Substitutions in a minibinder against an Entamoeba FMN reductase-like protein

The surface covered by the binder consists of a short loop and two helical stretches, with a hydrophobic patch bordered by charged and polar side chains. It belongs to an Entamoeba NADPH-dependent FMN reductase-like domain-containing protein, of which the sequence used may be a single domain.

Target: MNERLNLSKVLIINGSPRLNGTTFLMLSLIKQELEKEGIITTFFQLGGKEIKSCKSYKTCKKSETCLQGDPIVNELIKKMKESDGIVIGSPTYFYDVPLEVKGMMNLCGLILSKQLERKVGVAVVVPHKGGSVYVYDTINHWFCSNNMFIVGSSHFIDRPINETIKERETENKKMIIRLSKNLSNLLHQLKK

Starting 64-residue minibinder: MTLTQKVFHALIILEDEEDGLRYKAEHTGDKGMKARWIAQAEDVEEAMKPLIQIYLDDDERQSS

The predicted pose of the binder on its target:
């Protein structure tokens, strides 16, 4: 079951433009936990990259490639197709995902049409200011629109008013461990 | 506090510092000060990289 040729593959996408921040930390912890379970992970830094507007939106439906030749979109398409699971980590930008995450979701979902079906999706949203629940919901809605299985997770958004940094770190780790176990368990079950 | 908790605390402080520096850079008309604050913000972000690695290394050791 854990032979390299049969191992589940997870694409981890960092939607934060901050390369060395708390989104990256949380995604790196998920990477570590998944690899302990024999899962192959690929990390993709999306935040800070530029995706061009598409003048011919919809003409690429089911094309399996970006007709504009956008190298970021084409790399994402390839990695998504090769993966059994997709983890999308995002900060909250005014109740929504950052621009590049929205561009990825719009273009890759249309281009790949149904090829993401039955893959496993996980949304990871850095808890913080108001609006994080909308980011979580937006990413999960995209998974639903692609007929994916969704692994649920606890939100970071509803924290106690008097939460200490110690408590915050502890609860973040508990959530990451639970999420990673649930993701790995589902992936292993689906490979049978 | 454990090592990972101490590092997490430092990362939160450094993220706040970086954000503050970038805010000042975007709200000044002084080209020299803007460049200086951006350089300082980049130094802060770079300093977070080894701290994240310390966190990840220590967490893996304790949870193995």
């Amino acid at each position: 079951m854990n032979e390299r040729l049969n191992l589940s593959k997870v694409l981890i996408i960092n939607g934060s433009p901050r390369l060395n921040g708390t989104t990256f930390l949380m995604l790196s912890l998920i990477k570590q936990e998944l690899e302990k379970e024999g899962i192959i992970t690929t990390f993709f830094q999306l935040g800070g990259k530029e995706i061009k507007s598409c003048k011919s939106y919809k003409t690429c439906k089911k094309s399996e490639t970006c007709l504009q030749g956008d190298p970021i979109v084409n790399e994402l398409i390839k990695k998504m197709k090769e993966s059994d699971g997709i983890v999308i980590g995002s900060p909250t930008y005014f109740y929504d995902v950052p621009l590049e995450v929205k561009g990825m979701m719009n273009l890759c979902g249309l281009i790949l049409s149904k090829q993401l079906e039955r893959k496993v999706g996980v949304a990871v949203v850095v808890p913080h200011k108001g609006g994080s629940v909308y980011v979580y919901d937006t990413i999960n809605h995209w998974f639903c629109s692609n007929n994916m299985f969704i692994v649920g997770s606890s939100h970071f958004i509803d924290r106690p008013i008097n939460e200490t940094i110690k408590e915050r770190e502890t609860e973040n780790k508990k959530m990451i461990i639970r999420l990673s176990k649930n993701l790995s368990n589902l992936l292993h079950q689906l490979k049978k | 506090m454990t090592l990972t908790q101490k590092v997490f605390h430092a990362l939160i402080i450094l993220e706040d510092e970086e954000d503050g520096l970038r805010y000042k850079a975007e709200h000044t008309g002084d080209k020299g000060m803007k460049a200086r604050w951006i350089a300082q913000a980049e130094d802060v972000e770079e300093a977070m990289k080894p701290l994240i690695q310390i966190y990840l290394d220590d967490d893996e050791r304790q949870s193995s």

Nothing is measured in the laboratory: structures and outcomes alike come from a prediction model.

The binder's first helix places F8 against target I165, R168 and E169, and a cluster of acidic residues beside target R18. Its second helix runs from target N20 across L25 and L29 to K36. Each trial modifies the best design so far, called the baseline, and is compared with it. Substitutions carry forward only when the baseline is replaced.

Trial 1 makes I12Y/E18Q/I52R. Binder I12 grazes target T22 and R168, E18 forms a salt bridge with target R18, and I52 rests on target N20, G21 and F24. The variant comes out behind in the prediction. It has no reliable modelled placement, and the loss cannot be divided among the substitutions from this trial alone.

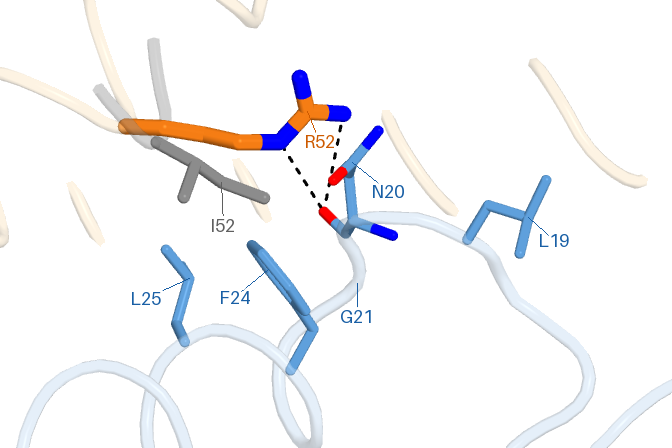
I52R beside target L19, N20, G21, F24 and L25, with the old side chain gray, the new one orange and target residues blue. Each close-up shows one of several predicted models, with close polar atoms joined by dashes; the description keeps to bonds found in a majority of the models.

Trial 2 tests E15W/D19I/Y55I. Binder E15 hydrogen-bonds to the side chain and backbone of target T22, and D19 pairs with target R18. Binder Y55 lies against target L25 and L29 and hydrogen-bonds to E169. The modelled interaction gets weaker. The new contacts are uncertain, but losing the polar groups that engage T22 and E169 may contribute.

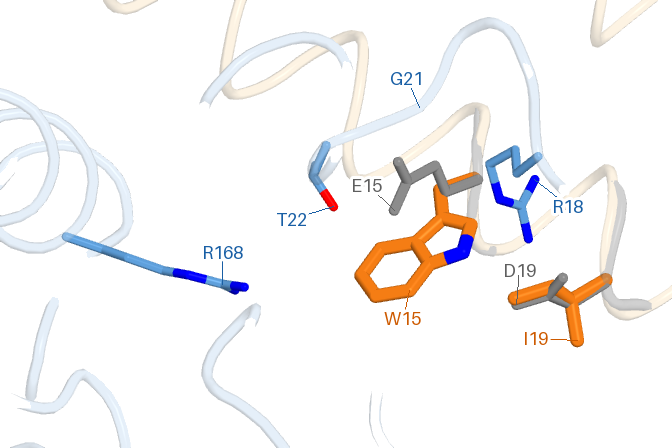
E15W/D19I, overlaid on the baseline pose, near target R18, G21, T22 and R168.

Trial 3, I12T/E60T, changes two binder residues with marginal contacts, I12 near target T22 and R168, and E60 near target Q32 and K36. Predicted affinity is about the same. Although the variant cannot be placed with confidence, this suggests that neither original side chain contributes much.

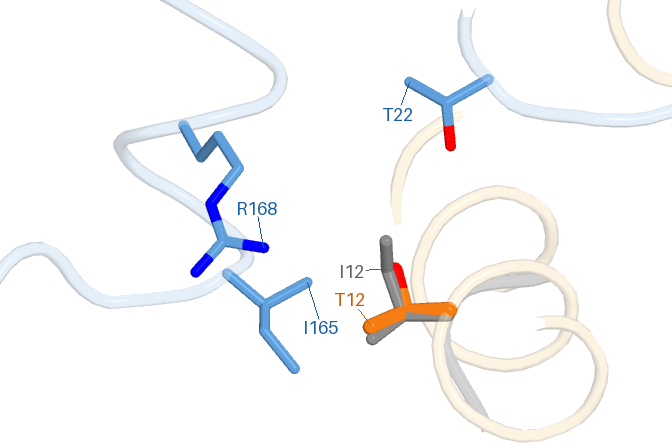
I12T with target T22, I165 and R168.

Trial 4 introduces L11A/D59L. Binder L11 brushes target L25, while D59 touches target L29 and forms a salt bridge with K173, close to the like charge of E33. The pair is expected to reduce affinity. No dependable pose explains why, though shortening L11 could disturb the binder's own packing.

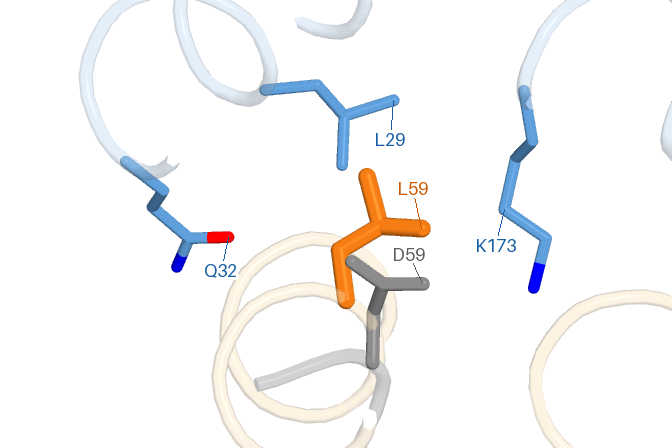
D59L, overlaid on the baseline pose, near target L29, Q32 and K173.

Trial 5, E15T/E18Q, replaces the binder glutamates that hydrogen-bond to target T22 and pair with target R18, respectively. The design comes out behind in the prediction. Its pose is unresolved, but removing two negative charges beside an arginine is a plausible cost, and threonine may be too short to reach T22.

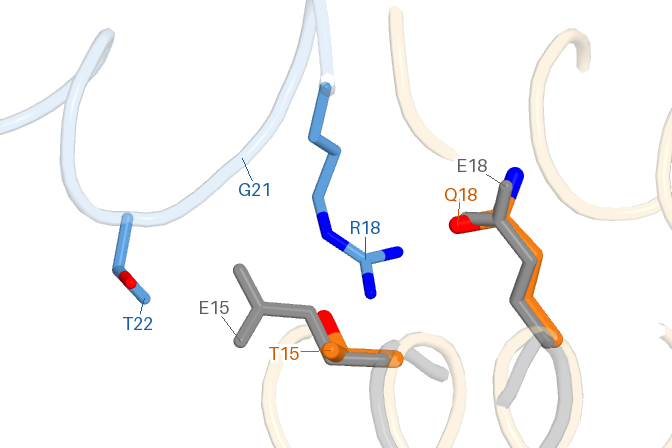
E15T/E18Q, overlaid on the baseline pose, near target R18, G21 and T22.

Trial 6 makes the single substitution F8L, where the binder's ring lies against target I165, R168 and E169. The modelled interaction weakens. Leucine's contacts cannot be read reliably, but since it is also hydrophobic, the site probably favors the breadth and shape of the phenyl ring.

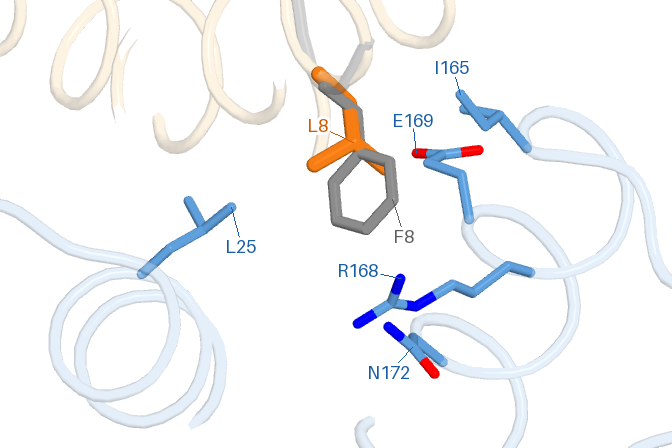
F8L, overlaid on the baseline pose, among target L25, I165, R168, E169 and N172.

Trial 7 combines E15D/E60H. Binder E15 contacts target R18 and T22, whereas E60 only skims target Q32 and K36. The prediction is essentially level with the baseline. The geometry is uncertain, but aspartate keeps the carboxylate, so charge may matter more than exact length at position 15.

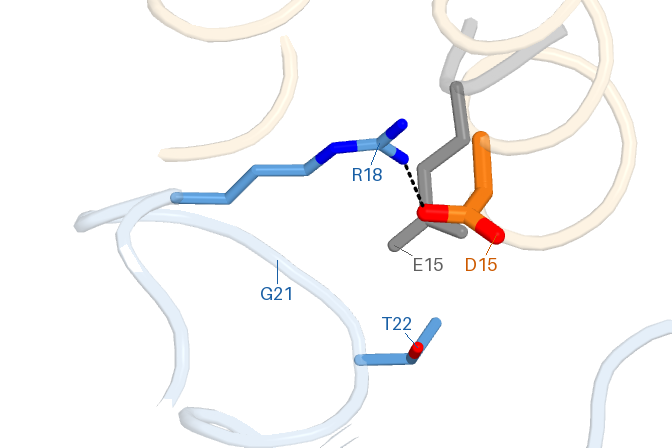
E15D with target R18, G21 and T22.

Trial 8, E15H/D59K, replaces the binder acids that engage target T22 and K173. The substitutions are expected to reduce affinity. Without a trustworthy pose, two explanations remain open: histidine lacks the negative charge suited to the surroundings of target R18, and lysine brings a positive charge toward target K173.

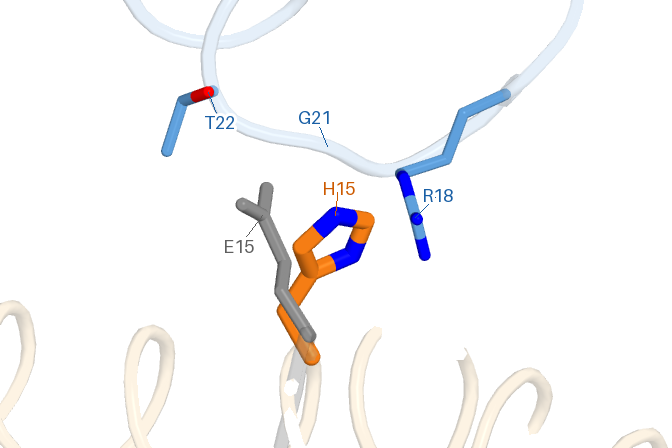
E15H, overlaid on the baseline pose, near target R18, G21 and T22.

Trial 9 tests I12E/Y55D. Binder I12 scarcely reaches the target, while Y55 spans target L25, L29 and E169. The modelled interaction gets weaker. The new contacts are unknown, but aspartate would leave the leucines less covered and put an acid near E169. A cost from I12E is also possible.

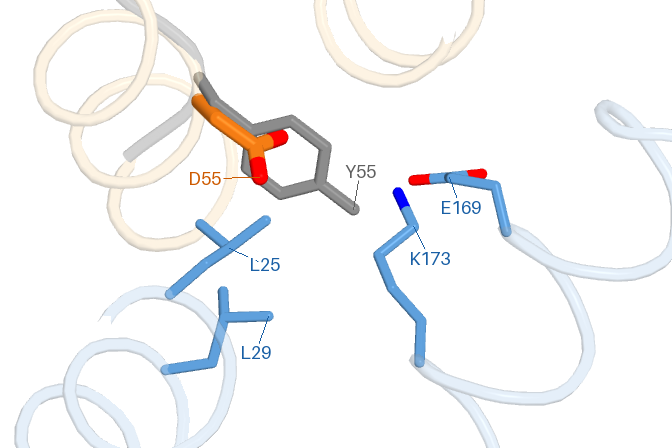
Y55D, overlaid on the baseline pose, near target L25, L29, E169 and K173.

Trial 10 makes S63E near the binder's C terminus, where serine hydrogen-bonds to target K36. Expected affinity hardly changes. The glutamate forms a salt bridge with K36 but also approaches target E33, so attraction and repulsion may cancel. Elsewhere, binder I52 loses contact with target G21.

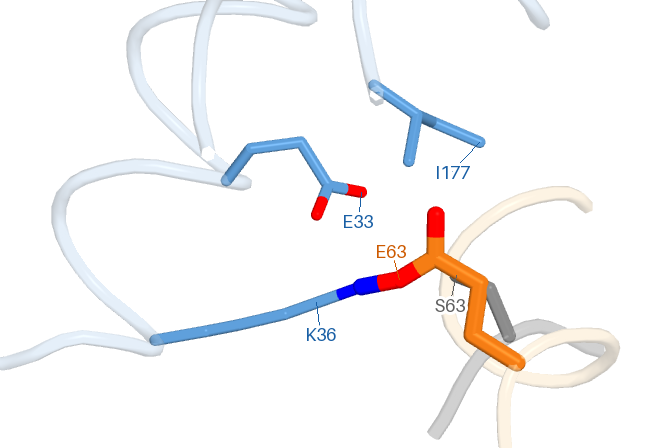
S63E with target E33, K36 and I177.

Trial 11 applies I52R alone, replacing the binder side chain seated on target N20, G21 and F24. It comes out behind in the prediction. No reliable pose emerges, but a long, charged arginine probably fits poorly where a compact hydrophobic residue covers a glycine and an aromatic ring. This substitution could also account for the outcome of trial 1.

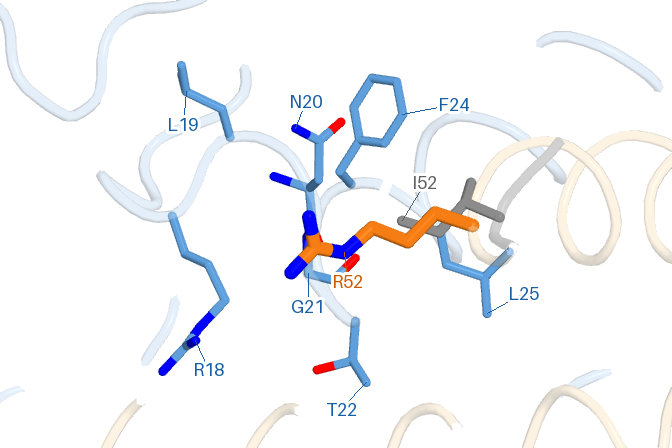
I52R, overlaid on the baseline pose, near target R18 through T22, F24 and L25.

Trial 12, D19W, changes a binder aspartate paired with target R18. The modelled interaction is about as strong as before. Tryptophan lies against the arginine, perhaps compensating for the lost charge pair. Binder E18 also loses its salt bridge to R18, and binder E45 and I52 lose contacts with target L19 and G21, suggesting that these interactions are not indispensable.

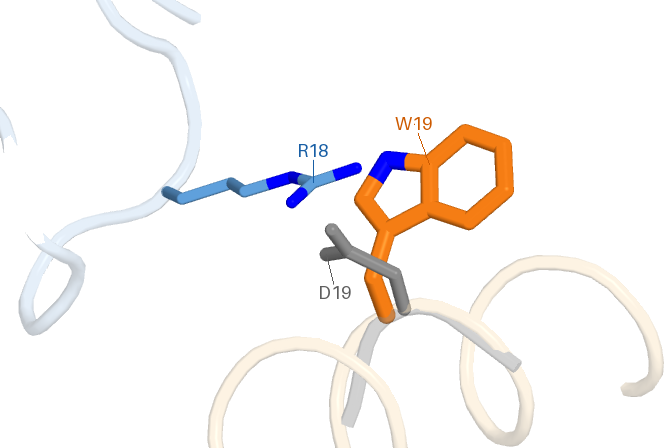
D19W beside target R18, with the old binder overlaid on the new pose.

Trial 13 makes E45N in the second helix, where the binder's glutamate hydrogen-bonds to the backbone of target L19. The variant comes out far ahead in the prediction and becomes the baseline. N45 nestles against target N20, hydrogen-bonding to its side chain and backbone, while the binder's backbone also bonds to that residue. The shorter amide, which can both donate and accept hydrogen bonds, appears to match this loop much more closely.

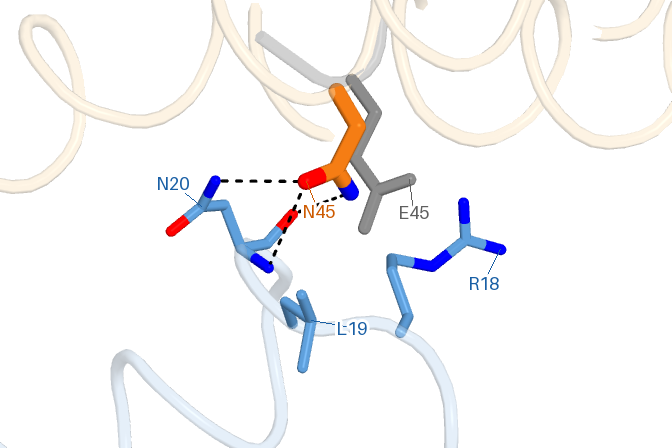
E45N with target R18, L19 and N20.

Trial 14 introduces F8Y/E18P/L56V. In this baseline, binder F8 touches target T22, L25, I165, R168 and E169, E18 pairs with target R18, and L56 lies along target L25, S28, L29 and Q32. The modelled interaction gets much weaker. The pose is uncertain, and any of the substitutions could be responsible: tyrosine adds a hydroxyl to a crowded site, proline disrupts helices, and valine has less reach than leucine.

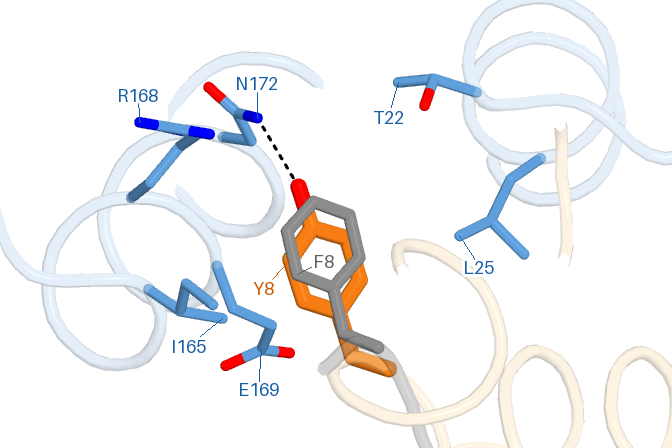
F8Y among target T22, L25, I165, R168, E169 and N172.

Trial 15 tests K49L/S63R. Binder K49 rests against target N20, and S63 hydrogen-bonds to target K36. The pair is expected to enhance affinity and joins E45N in the baseline. L49 keeps the N20 contact, while R63 forms a salt bridge with target E33 and reaches I177, despite the nearby positive charge of K36. Binder I52 gains contact with target L25, and D59 loses its contact with target L29. The arginine's new interactions offer a likely explanation, but neither substitution is tested alone.

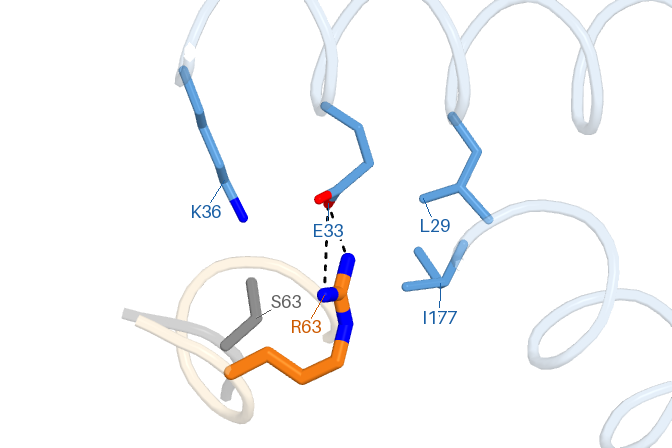
S63R with target L29, E33, K36 and I177.

Trial 16 combines I12L/E15W/E60Q. Binder I12 remains peripheral, E15 has a salt bridge to target R18 as well as its bonds to T22, and E60 now rests on target Q32 and K36. The variant falls behind in the prediction. L12 reaches target I165 and R168, and Q60 retains only Q32. W15 covers target R18, G21 and T22 and bonds to the backbone of N20, while binder N45 loses its own bond to that backbone. The added packing may not repay the loss of the carboxylate and the rearranged loop contacts.

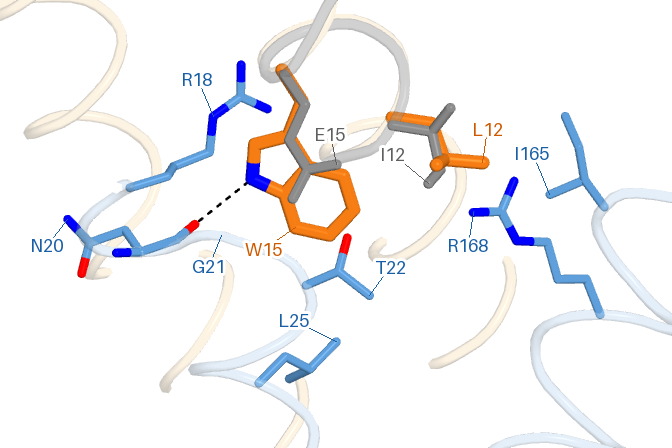
E15W/I12L with target R18, N20, G21, T22, L25, I165 and R168.

Trial 17, N45E, restores glutamate where the binder's asparagine hydrogen-bonds to target N20. The reversal is expected to reduce affinity sharply. Glutamate still bonds to the backbone of target L19 and N20 and touches R18, but no longer packs against N20 or uses its side chain to bond to that of N20. Binder I52 and L56 also lose contact with target G21 and L25, respectively. Together with trial 13, this points to a specific fit between the two asparagines.

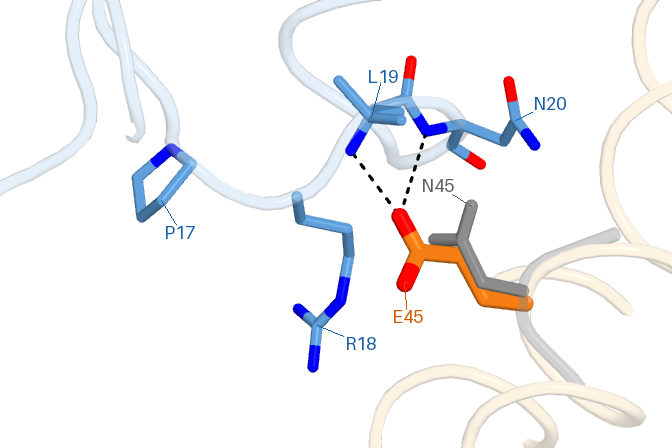
N45E with target P17, R18, L19 and N20.

Trial 18 makes I12L/D59F/E60K. Binder I12 grazes target T22 and R168, D59 pairs with target K173 while lying near E33, and E60 contacts target Q32 and K36. The modelled interaction gets stronger, and the variant becomes the baseline. L12 meets target I165, K60 touches target Q32, and F59 packs among target L29, E33, K173 and I177. Binder L56 and R63 gain backbone hydrogen bonds to target Q32 and K36, although F8 and I52 lose contact with target L25. Added hydrophobic packing and relief of repulsion from E33 may outweigh the lost salt bridge, but the gain belongs to the combination.

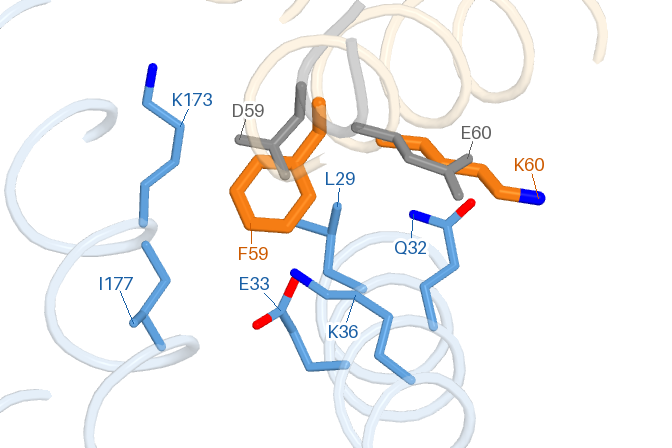
D59F/E60K with target L29, Q32, E33, K36, K173 and I177.

The best design overall carries I12L/E45N/K49L/D59F/E60K/S63R. It comes out far ahead of the start in the prediction, and its interface is modelled with confidence.

Final design: MTLTQKVFHALLILEDEEDGLRYKAEHTGDKGMKARWIAQAEDVNEAMLPLIQIYLDDFKRQRS

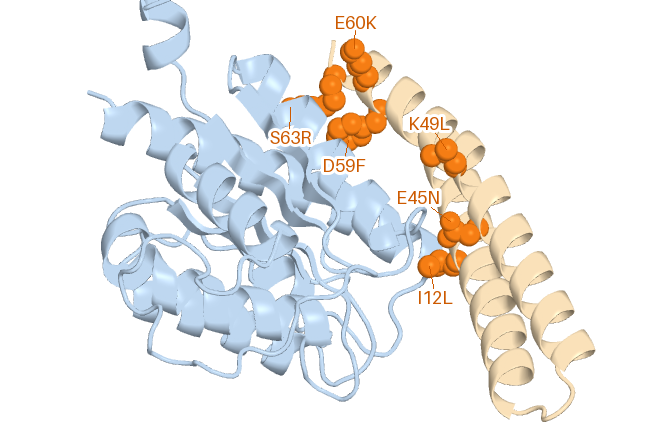
The whole final complex, with the target pale blue, the binder pale orange and side chains that differ from the start as orange spheres.

The predictions favor a binder that meets the target's loop with well-matched polar groups. The clearest preference is asparagine at binder position 45, against target N20. An acid at position 15, facing target R18 and T22, also appears favored, although it is only ever changed alongside other residues. Position 19 tolerates either aspartate or tryptophan.

For packing, the predictions favor binder F8 against target I165, R168 and E169, and I52 against target G21 and F24, each supported by a single substitution. Combined substitutions suggest keeping Y55 and L56 over target L25 and L29. They also support F59 and R63 beside target E33 and I177, together with L12, L49 and K60, whose separate contributions are unknown. The predictions argue against glutamate at binder position 45, leucine at 8 and arginine at 52, and more tentatively against removing the acid at 15 or shrinking the side chains at 55 and 56.